A binder for this site on an HdeA/HdeB family protein from Gemmobacter faces a problem of mixed chemistry. Helices rich in methionine, leucine and alanine present a nonpolar surface, but lysines, glutamates and polar loops lie among them, and burying such groups is costly unless they find partners to replace water. Here a nanobody against the site was varied by a script, and each mutant was built on the running best and compared with it. The structures and binding effects described, however plausible, were predicted and not measured.

Target sequence: MRQILRATATLAAILLSVGPAAAAPSGAEICKKMIREGRANGMDQRKCLCAHRLAEATLDDDITALLFDSWYRGVNNMSAIERLPNQSRVKKQIATMALTLETRCK

Starting nanobody, numbered sequentially along the chain: QWQLVESGGGLVQAGGSLRLSCTASGFKFSGHYNGWYRQTAGNEREWVAFISSSNSTLYADSVKGRFTISRDNAKNTVYLQMNSLKPEDTAVYYCATFDLLFFHFDSWGQGTPVTVSS

Predicted starting complex, target first:
């Protein structure tokens, strides 16, 4: 999993350090996939991107990691979200996002 | 088409109680998050109470201990029991439903007005 030596990077090469784990899909990629697969409930790309940006702004990273995985793969991570630490934080952030989404992402 | 209908608002004296209801038609609440929000004249809508898909609840500090959210999935209805009402609870109360996994963010009722007289 780590390095297979690449011919060129030899001096220090390290390689290229293994990059970060395969980058999480972008909001654009998530939204295209949801729309293509019929999981966006009629939302177009613009509304979906707005929702994705609002989630990033409102929810902590542990919540968005699970939520965006659900959006991308179509799996139900709600049980995992409801098991995250500090559930009052989690619920308050979700409730705030829901209110703000209605007013900001029409 | 799916709808939310709030009811149960009205005029009540301070210290009194009201029970608000929010009934959905065209979809089922099971698996959704539900919230009650309120709006006073000249102000932005604010969150009041929240119930998760697993029936876990959370309340705004201003209503803790006085308000209780609950859900009856068989009746497809969410309730807000409001006790020990104060004049500052005067607002239009809105029910909302949402499912973050599947983008059901667009369901608000028309609101039910609550007036608490001093």
């Amino acid at each position: 999993m780590r390095q297979i030596l690449r011919a060129t990077a030899t001096l220090a090469a390290i390689l290229l350090s293994v990059g970060p784990a395969a980058a999480a899909p972008s909001g654009a990629e998530i939204c295209k996939k949801m729309i293509r697969e019929g999981r966006a409930n009629g939302m177009d790309q613009r509304k979906c991107l707005c929702a994705h940006r609002l989630a990033e702004a409102t929810l902590d990273d542990d919540i968005t990691a699970l939520l965006f995985d659900s959006w991308y793969r179509g799996v139900n991570n709600m049980s995992a979200i409801e098991r995250l630490p500090n559930q009052s934080r989690v619920k308050k952030q979700i409730a705030t996002m829901a209110l703000t989404l209605e007013t900001r992402c029409k | 088409q799916w709808q939310l209908v709030e009811s149960g608002g009205g005029l009540v004296q301070a210290g009194g109680s009201l029970r608000l209801s929010c009934t959905a038609s065209g979809f089922k609440f099971s698996g959704h998050y539900n919230g009650w929000y309120r709006q006073t004249a000249g102000n932005e809508r604010e969150w009041v109470a929240f119930i998760s898909s697993s029936n876990s609840t959370l309340y705004a500090d201003s209503v803790k201990g006085r308000f209780t959210i609950s859900r009856d999935n068989a009746k497809n209805t969410v309730y807000l029991q409001m006790n020990s009402l104060k004049p500052e609870d005067t607002a239009v109360y809105y029910c909302a439903t949402f499912d973050l996994l599947f983008f059901h963010f667009d369901s608000w009722g028309q609101g039910t007005p609550v007036t608490v007289s001093s």

The first mutant was Phe50→Trp + Phe105→Gln. In the starting nanobody, Phe50 of CDR2 lay against the target's Lys91, Ile94 and Ala95, and Phe105 of CDR3 against its Met43 and Leu101. The predicted effect was negative. Trp50 kept the same neighbours, but Gln105 only grazed target Asn41, suggesting that lost nonpolar contact contributed.

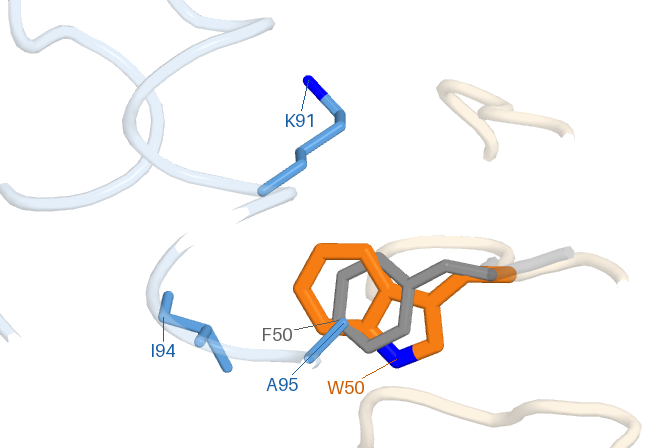
Phe50→Trp beside target Lys91, Ile94 and Ala95, with the old side chain gray, the new one orange and the target's residues blue. In every panel, a dashed line is a polar contact in that particular model; some don't hold up in repeat predictions, and the text doesn't count them.

Ser54→Arg + Leu101→Asn altered a CDR2 serine hydrogen-bonded to target Glu82 and a CDR3 leucine resting on target Asn76 and Met78. The calculation found little difference, and the starting design was retained. Arg54 formed a salt bridge with Glu82, and Asn101 hydrogen-bonded to target Ser70 and Asn76. These polar contacts may only have repaid the cost of shedding water.

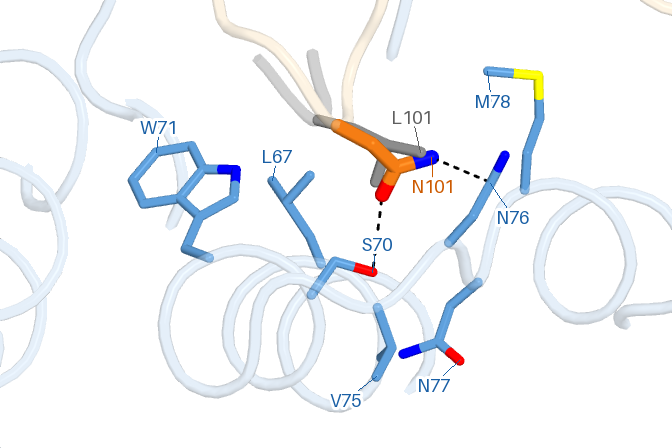
Leu101→Asn near target Ser70, Asn76 and Met78.

Ser54→Thr added a methyl group to the same partner of target Glu82. The predicted effect was neutral, and the change was not kept. Threonine preserved the hydrogen bond and leaned on the glutamate, apparently adding little.

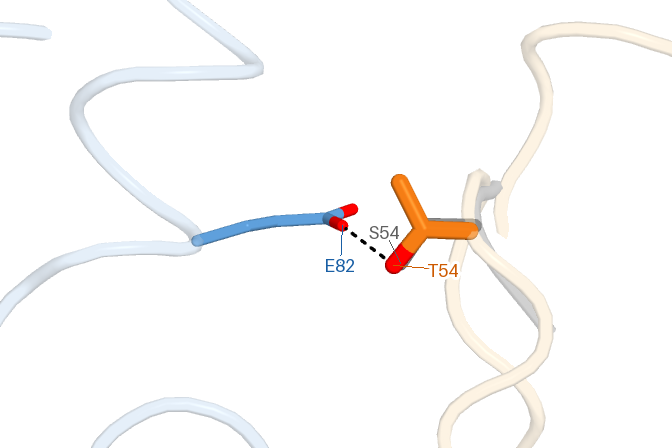
Ser54→Thr beside target Glu82.

In Ser53→Ile + Ser54→Leu, two serines hydrogen-bonded to target Glu82 became aliphatic. Predicted stability was about the same, leaving the running best unchanged. Ile53 met target Met78 and Leu54 lay against Glu82, so new packing may have offset the missing bonds.

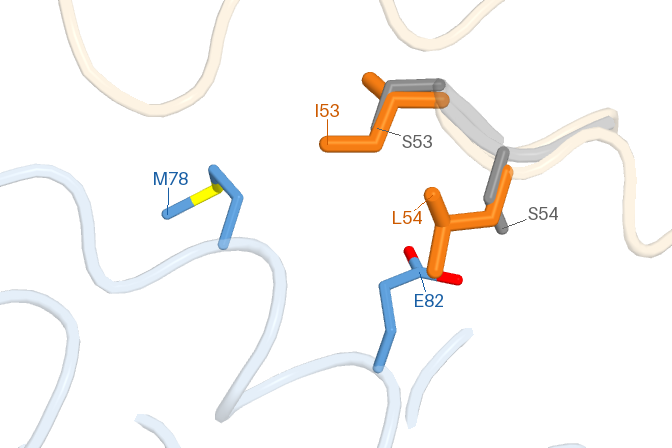
Ser53→Ile + Ser54→Leu with target Met78 and Glu82.

Ser52→Thr + Leu101→Phe replaced a CDR2 serine that brushed target Glu82 and Lys91, together with the leucine on target Asn76 and Met78. The pair was predicted to stabilize the complex and became the running best. Thr52 settled against Lys91, while Phe101 spread over target Ser70, Gly74, Val75 and Asn76. A flat ring plausibly suited this loop, although either change could have supplied the gain.

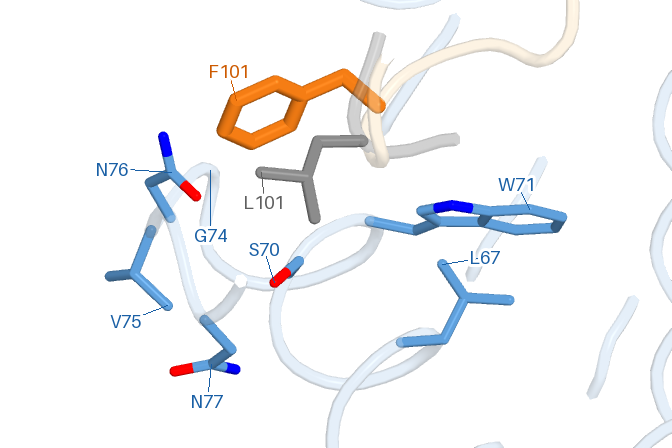
Leu101→Phe beside target Ser70, Gly74, Val75 and Asn76.

Next came Tyr33→Lys + Ser54→Asn. Both original residues hydrogen-bonded to target Glu82, and Tyr33, in CDR1, also lay against that glutamate and the target's Met78 and Ile94. The predicted effect was strongly negative. The mutant could not be placed reliably on the target, so its contacts were unknown. Lysine might complement a glutamate, but it would probably replace an aromatic ring's packing poorly.

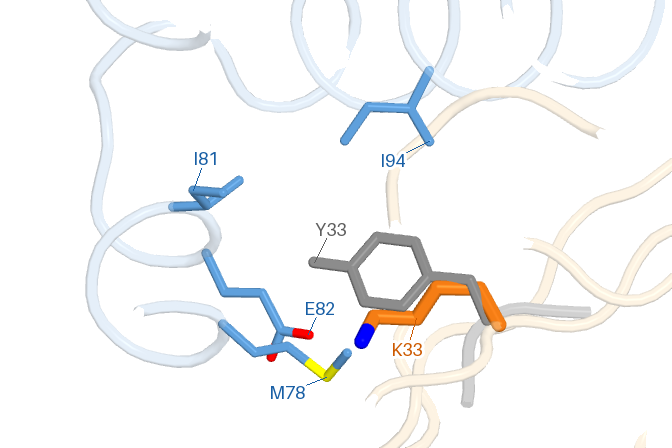
Tyr33→Lys, laid onto the earlier design's pose, near target Met78, Glu82 and Ile94.

Leu58→Glu + Phe102→Arg + Asp106→Arg involved two loops. Leu58 in CDR2 touched target Ser88, Lys91 and Lys92; in CDR3, Phe102 touched target Asn41 and Asp106 scarcely reached target Glu102. The calculation favored this mutant, and all three changes were carried forward. Glu58 kept the leucine's neighbours, adding a hydrogen bond to Ser88 and a salt bridge to Lys91, while the arginines made little or no contact. Charge pairing beside the lysines was the likeliest explanation, though it was not tested alone.

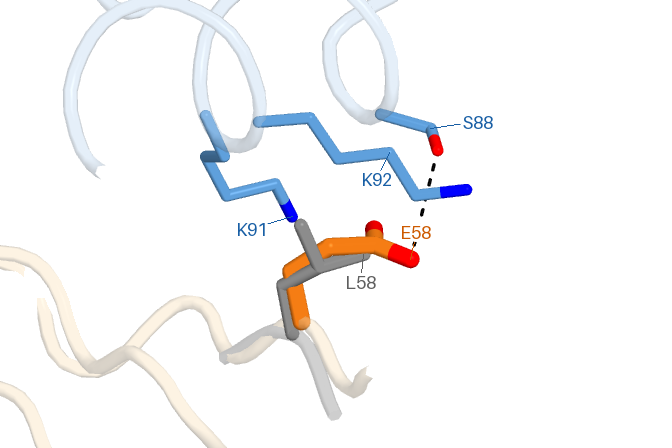
Leu58→Glu among target Ser88, Lys91 and Lys92.

Phe50→Trp + Ser54→His + Phe98→Trp enlarged three side chains. Phe50 covered target Lys91, Ile94 and Ala95, Ser54 bonded to target Glu82, and Phe98 in CDR3 met target Ile94 and Ala98. The combination was predicted to destabilize the complex. His54 kept the bond and both tryptophans reached the helix, but binder Tyr33, Tyr37 and Trp47 each lost a contact there. The larger rings may have held their neighbours away.

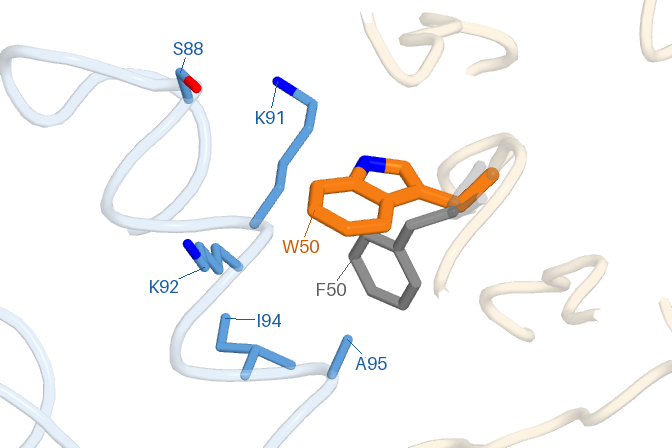
Phe50→Trp beside target Lys91, Lys92, Ile94 and Ala95.

The single change Phe103→Leu shrank a CDR3 residue lodged among target Met34, Ala40, Met43, Cys48, Ala51 and Trp71. Its predicted effect was positive, and it joined the running best. Leucine retained Met34, Met43, Trp71 and a backbone hydrogen bond to target Asn41. The reduced contacts did not explain the gain; perhaps the smaller side chain fitted with less strain.

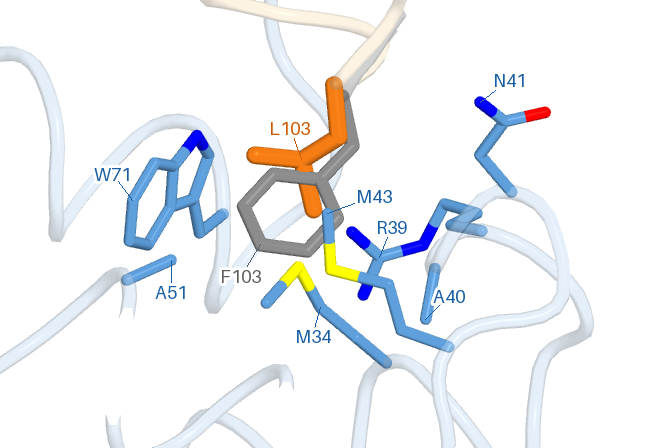
Phe103→Leu among target Met34, Met43, Ala51 and Trp71.

Phe105→Gln was then made alone, removing a ring that rested on target Leu101. It was disfavored by the calculation. Glutamine hydrogen-bonded to the backbone of target Ala98 but left the leucine, which suggested that a polar bond could not replace nonpolar packing here.

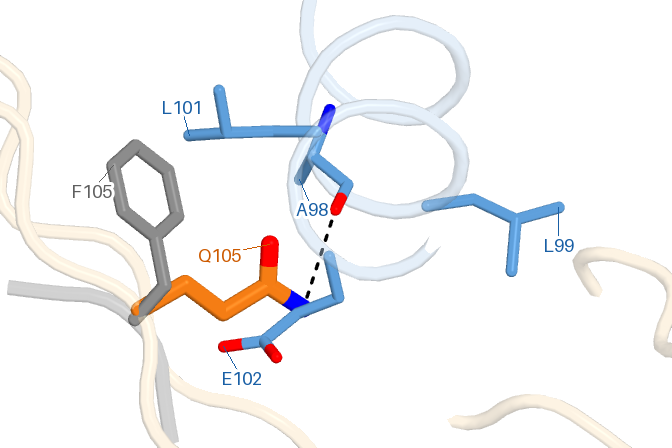
Phe105→Gln near target Ala98, Leu101 and Glu102.

Ser53→Ile + Phe105→Tyr removed a hydroxyl bonded to target Glu82 and added one to the ring on target Leu101. Predicted to stabilize the complex, this mutant became the running best. Ile53 touched target Met78 while bonding to Glu82 through its backbone. Tyr105 lay against target Met43, Leu101 and Glu102 and hydrogen-bonded to the backbone of target Cys105. Each position now combined packing with a polar bond, and both may have contributed.

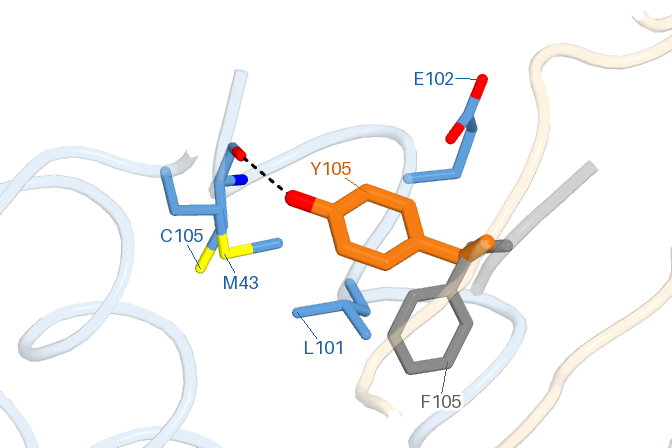
Phe105→Tyr with target Met43, Leu101, Glu102 and Cys105.

The following mutant was Ser56→Trp + Leu100→Asp + Phe101→Tyr. Ser56 in CDR2 bonded to target Lys91, Leu100 in CDR3 sat among target Leu67, Met78, Ile94 and Met97, and Phe101 covered the loop around target Gly74. The calculation strongly disfavored the combination and yielded no dependable bound arrangement. Burying a carboxylate among nonpolar residues was a likely cause, although the bulk of Trp56 could also have mattered.

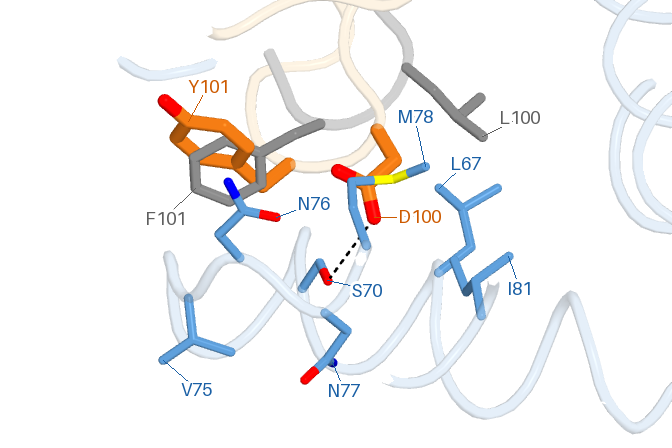
Leu100→Asp + Phe101→Tyr near target Leu67, Ser70, Asn76 and Met78.

Ser54→Arg + Tyr105→Glu put charges in place of the serine bonded to target Glu82 and the tyrosine against target Met43, Leu101 and Glu102. A large destabilization was predicted. Arg54 reached target Ser79 and Glu82, whereas Glu105 found no lasting partner. Since Arg54 had been tolerated earlier, suspicion fell on losing the ring and placing an acid near Glu102.

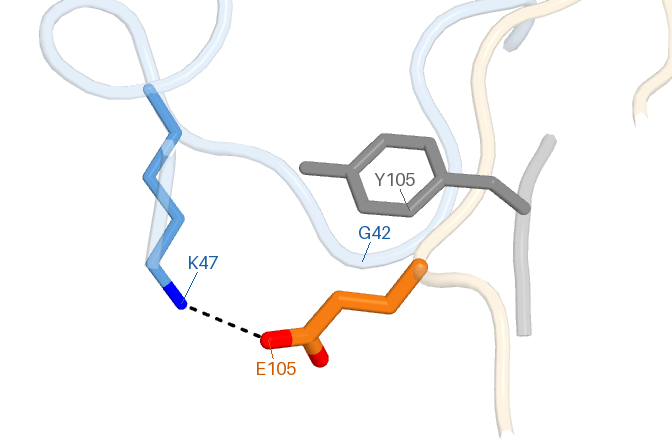
Tyr105→Glu, with the old binder laid onto the new pose, near target Gly42 and Lys47.

In Ile53→Leu + Leu100→Tyr, the outgoing isoleucine touched target Met78, and the leucine occupied the hollow lined by target Leu67, Met78, Ile94 and Met97. The predicted effect was negative. Leu53 lost Met78, while Tyr100 bonded to the backbone of Ile94 but no longer touched Leu67 or Met97. Either replacement may have been a poorer match in shape.

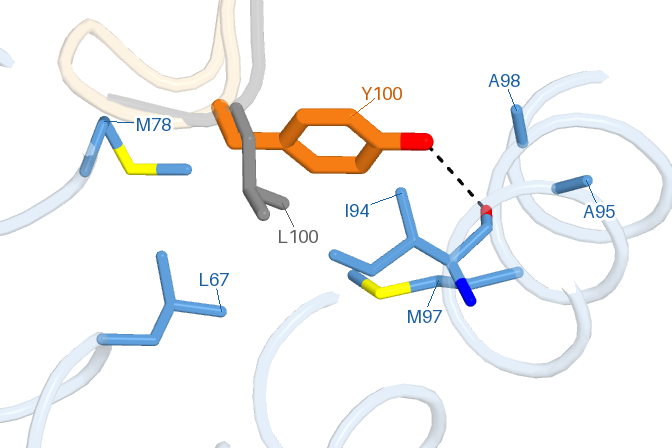
Leu100→Tyr among target Leu67, Met78, Ile94 and Met97.

Phe101→Tyr + His104→Asp modified the ring over the target's Gly74 loop and a CDR3 histidine that touched and hydrogen-bonded to target Asn41. The pair was favored by the calculation and carried forward. Tyr101 preserved the ring's contacts and gained a hydrogen bond to the Gly74 backbone, while Asp104 still bonded to Asn41. Adding a bond without sacrificing packing probably helped, though the two changes were not separated.

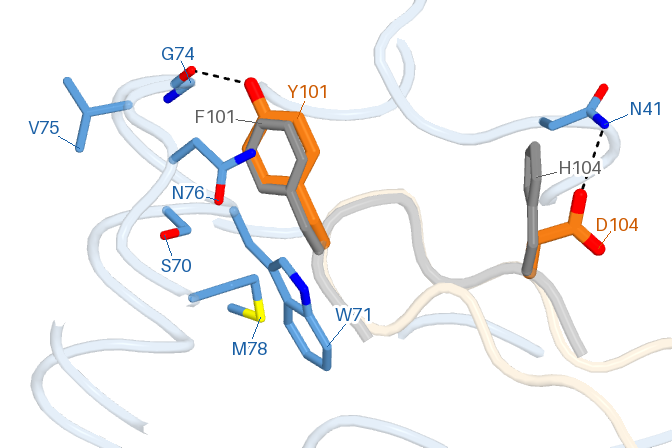
Phe101→Tyr + His104→Asp with target Asn41, Gly74, Val75 and Asn76.

Tyr33→Asn + Tyr101→Phe replaced two tyrosines, one engaging target Glu82 and Ile94 and the other bonded to target Gly74. This mutant was predicted to destabilize the complex. Asn33 hardly reached Ile94, Phe101 lacked the Gly74 bond, and binder Thr52 and Ile53 lost their bonds to Glu82. Tyr33 may therefore have supported CDR2 as well as touching the target.

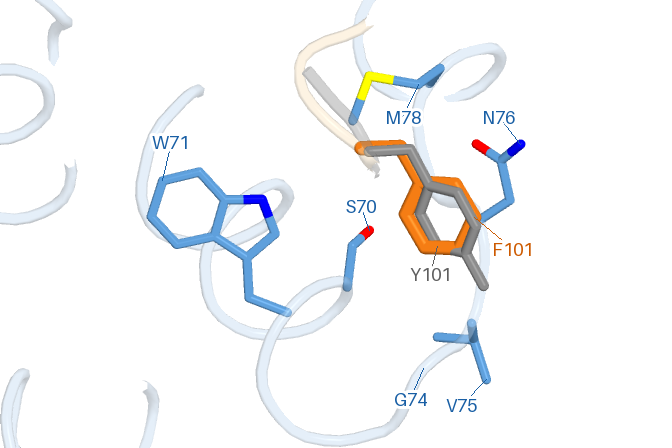
Tyr101→Phe beside target Ser70, Gly74, Val75 and Asn76.

Leu100→Tyr + Leu103→Ile exchanged one leucine against target Leu67 and Ile94 and another among target Met34, Met43, Cys48, Ala51 and Trp71. The predicted effect was strongly negative. Tyr100 traded Leu67 for target Met78, Ile103 lost Cys48, and binder Tyr33 parted from Ile94, as in the other Tyr100 mutant. Crowding was plausible, but these modest shifts did not account for so large a penalty.

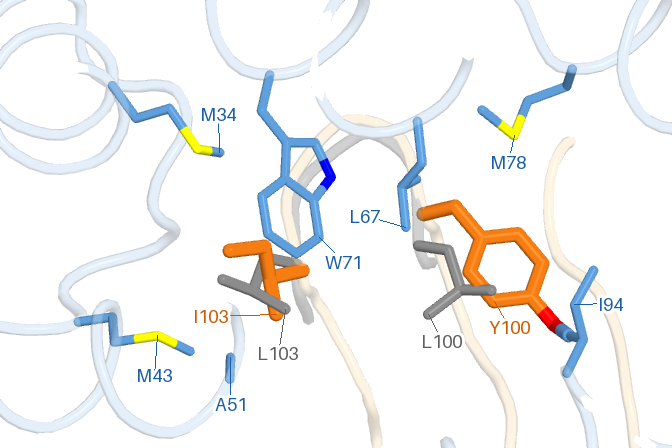
Leu100→Tyr + Leu103→Ile among target Met34, Met43, Leu67, Trp71 and Ile94.

Ser54→Asn lengthened a residue that bonded to target Glu82 through both backbone and side chain. The calculation was essentially indifferent, and serine stayed. Asn54 kept a side-chain bond and touched the glutamate, while binder Tyr33 lost its own bond to it, possibly an even exchange.

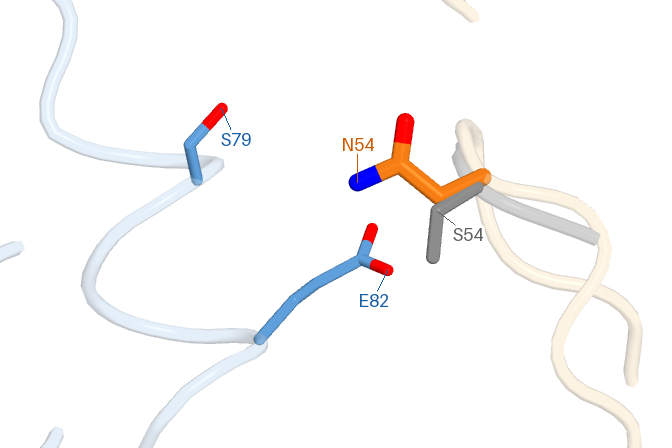
Ser54→Asn beside target Ser79 and Glu82.

The best design overall was thus Ser52→Thr + Ser53→Ile + Leu58→Glu + Leu101→Tyr + Phe102→Arg + Phe103→Leu + His104→Asp + Phe105→Tyr + Asp106→Arg. The calculation favored it strongly over the starting nanobody and modelled its interface with confidence.

Final sequence: QWQLVESGGGLVQAGGSLRLSCTASGFKFSGHYNGWYRQTAGNEREWVAFITISNSTEYADSVKGRFTISRDNAKNTVYLQMNSLKPEDTAVYYCATFDLYRLDYRSWGQGTPVTVSS

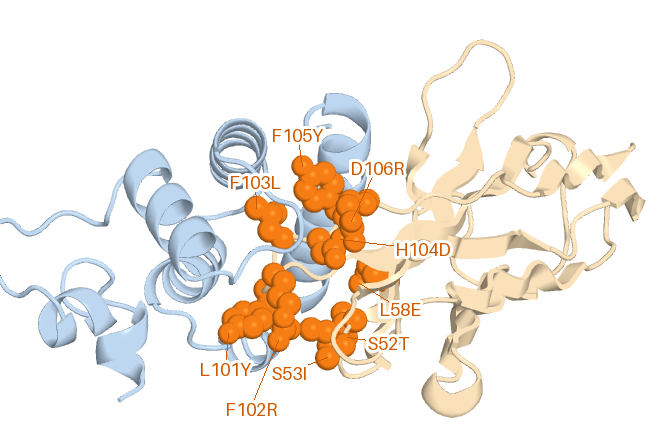
The final complex, with the target pale blue, the binder pale orange and the side chains that differ from the start as orange spheres.

For this target, the predictions favored a nonpolar core of moderate bulk. Leucine suited binder position 100, against target Leu67 and Ile94, and position 103, among target Met34, Met43 and Trp71. Tyrosines at binder positions 101 and 105 flanked this core, each laying a ring on the surface and hydrogen-bonding to the target's backbone. The binder's Tyr33, Phe50 and Phe98, with framework Tyr37, Trp47 and Trp108, covered the target helix running from Lys91 to Glu102.

Around that core, the favored designs paired binder Glu58 with target Lys91 and binder Asp104 with target Asn41. They also surrounded target Glu82 with hydrogen bonds from binder Tyr33 and positions 52 to 54, where Ile53 added contact with target Met78 and position 54 accepted varied side chains without predicted gain. The calculation disfavored mutants that removed the ring at binder position 33 or 105, enlarged 50 or 98 to tryptophan, or put aspartate or tyrosine at 100. Of these warnings, only that for position 105 was supported by a change made alone; the others were inferred from combinations.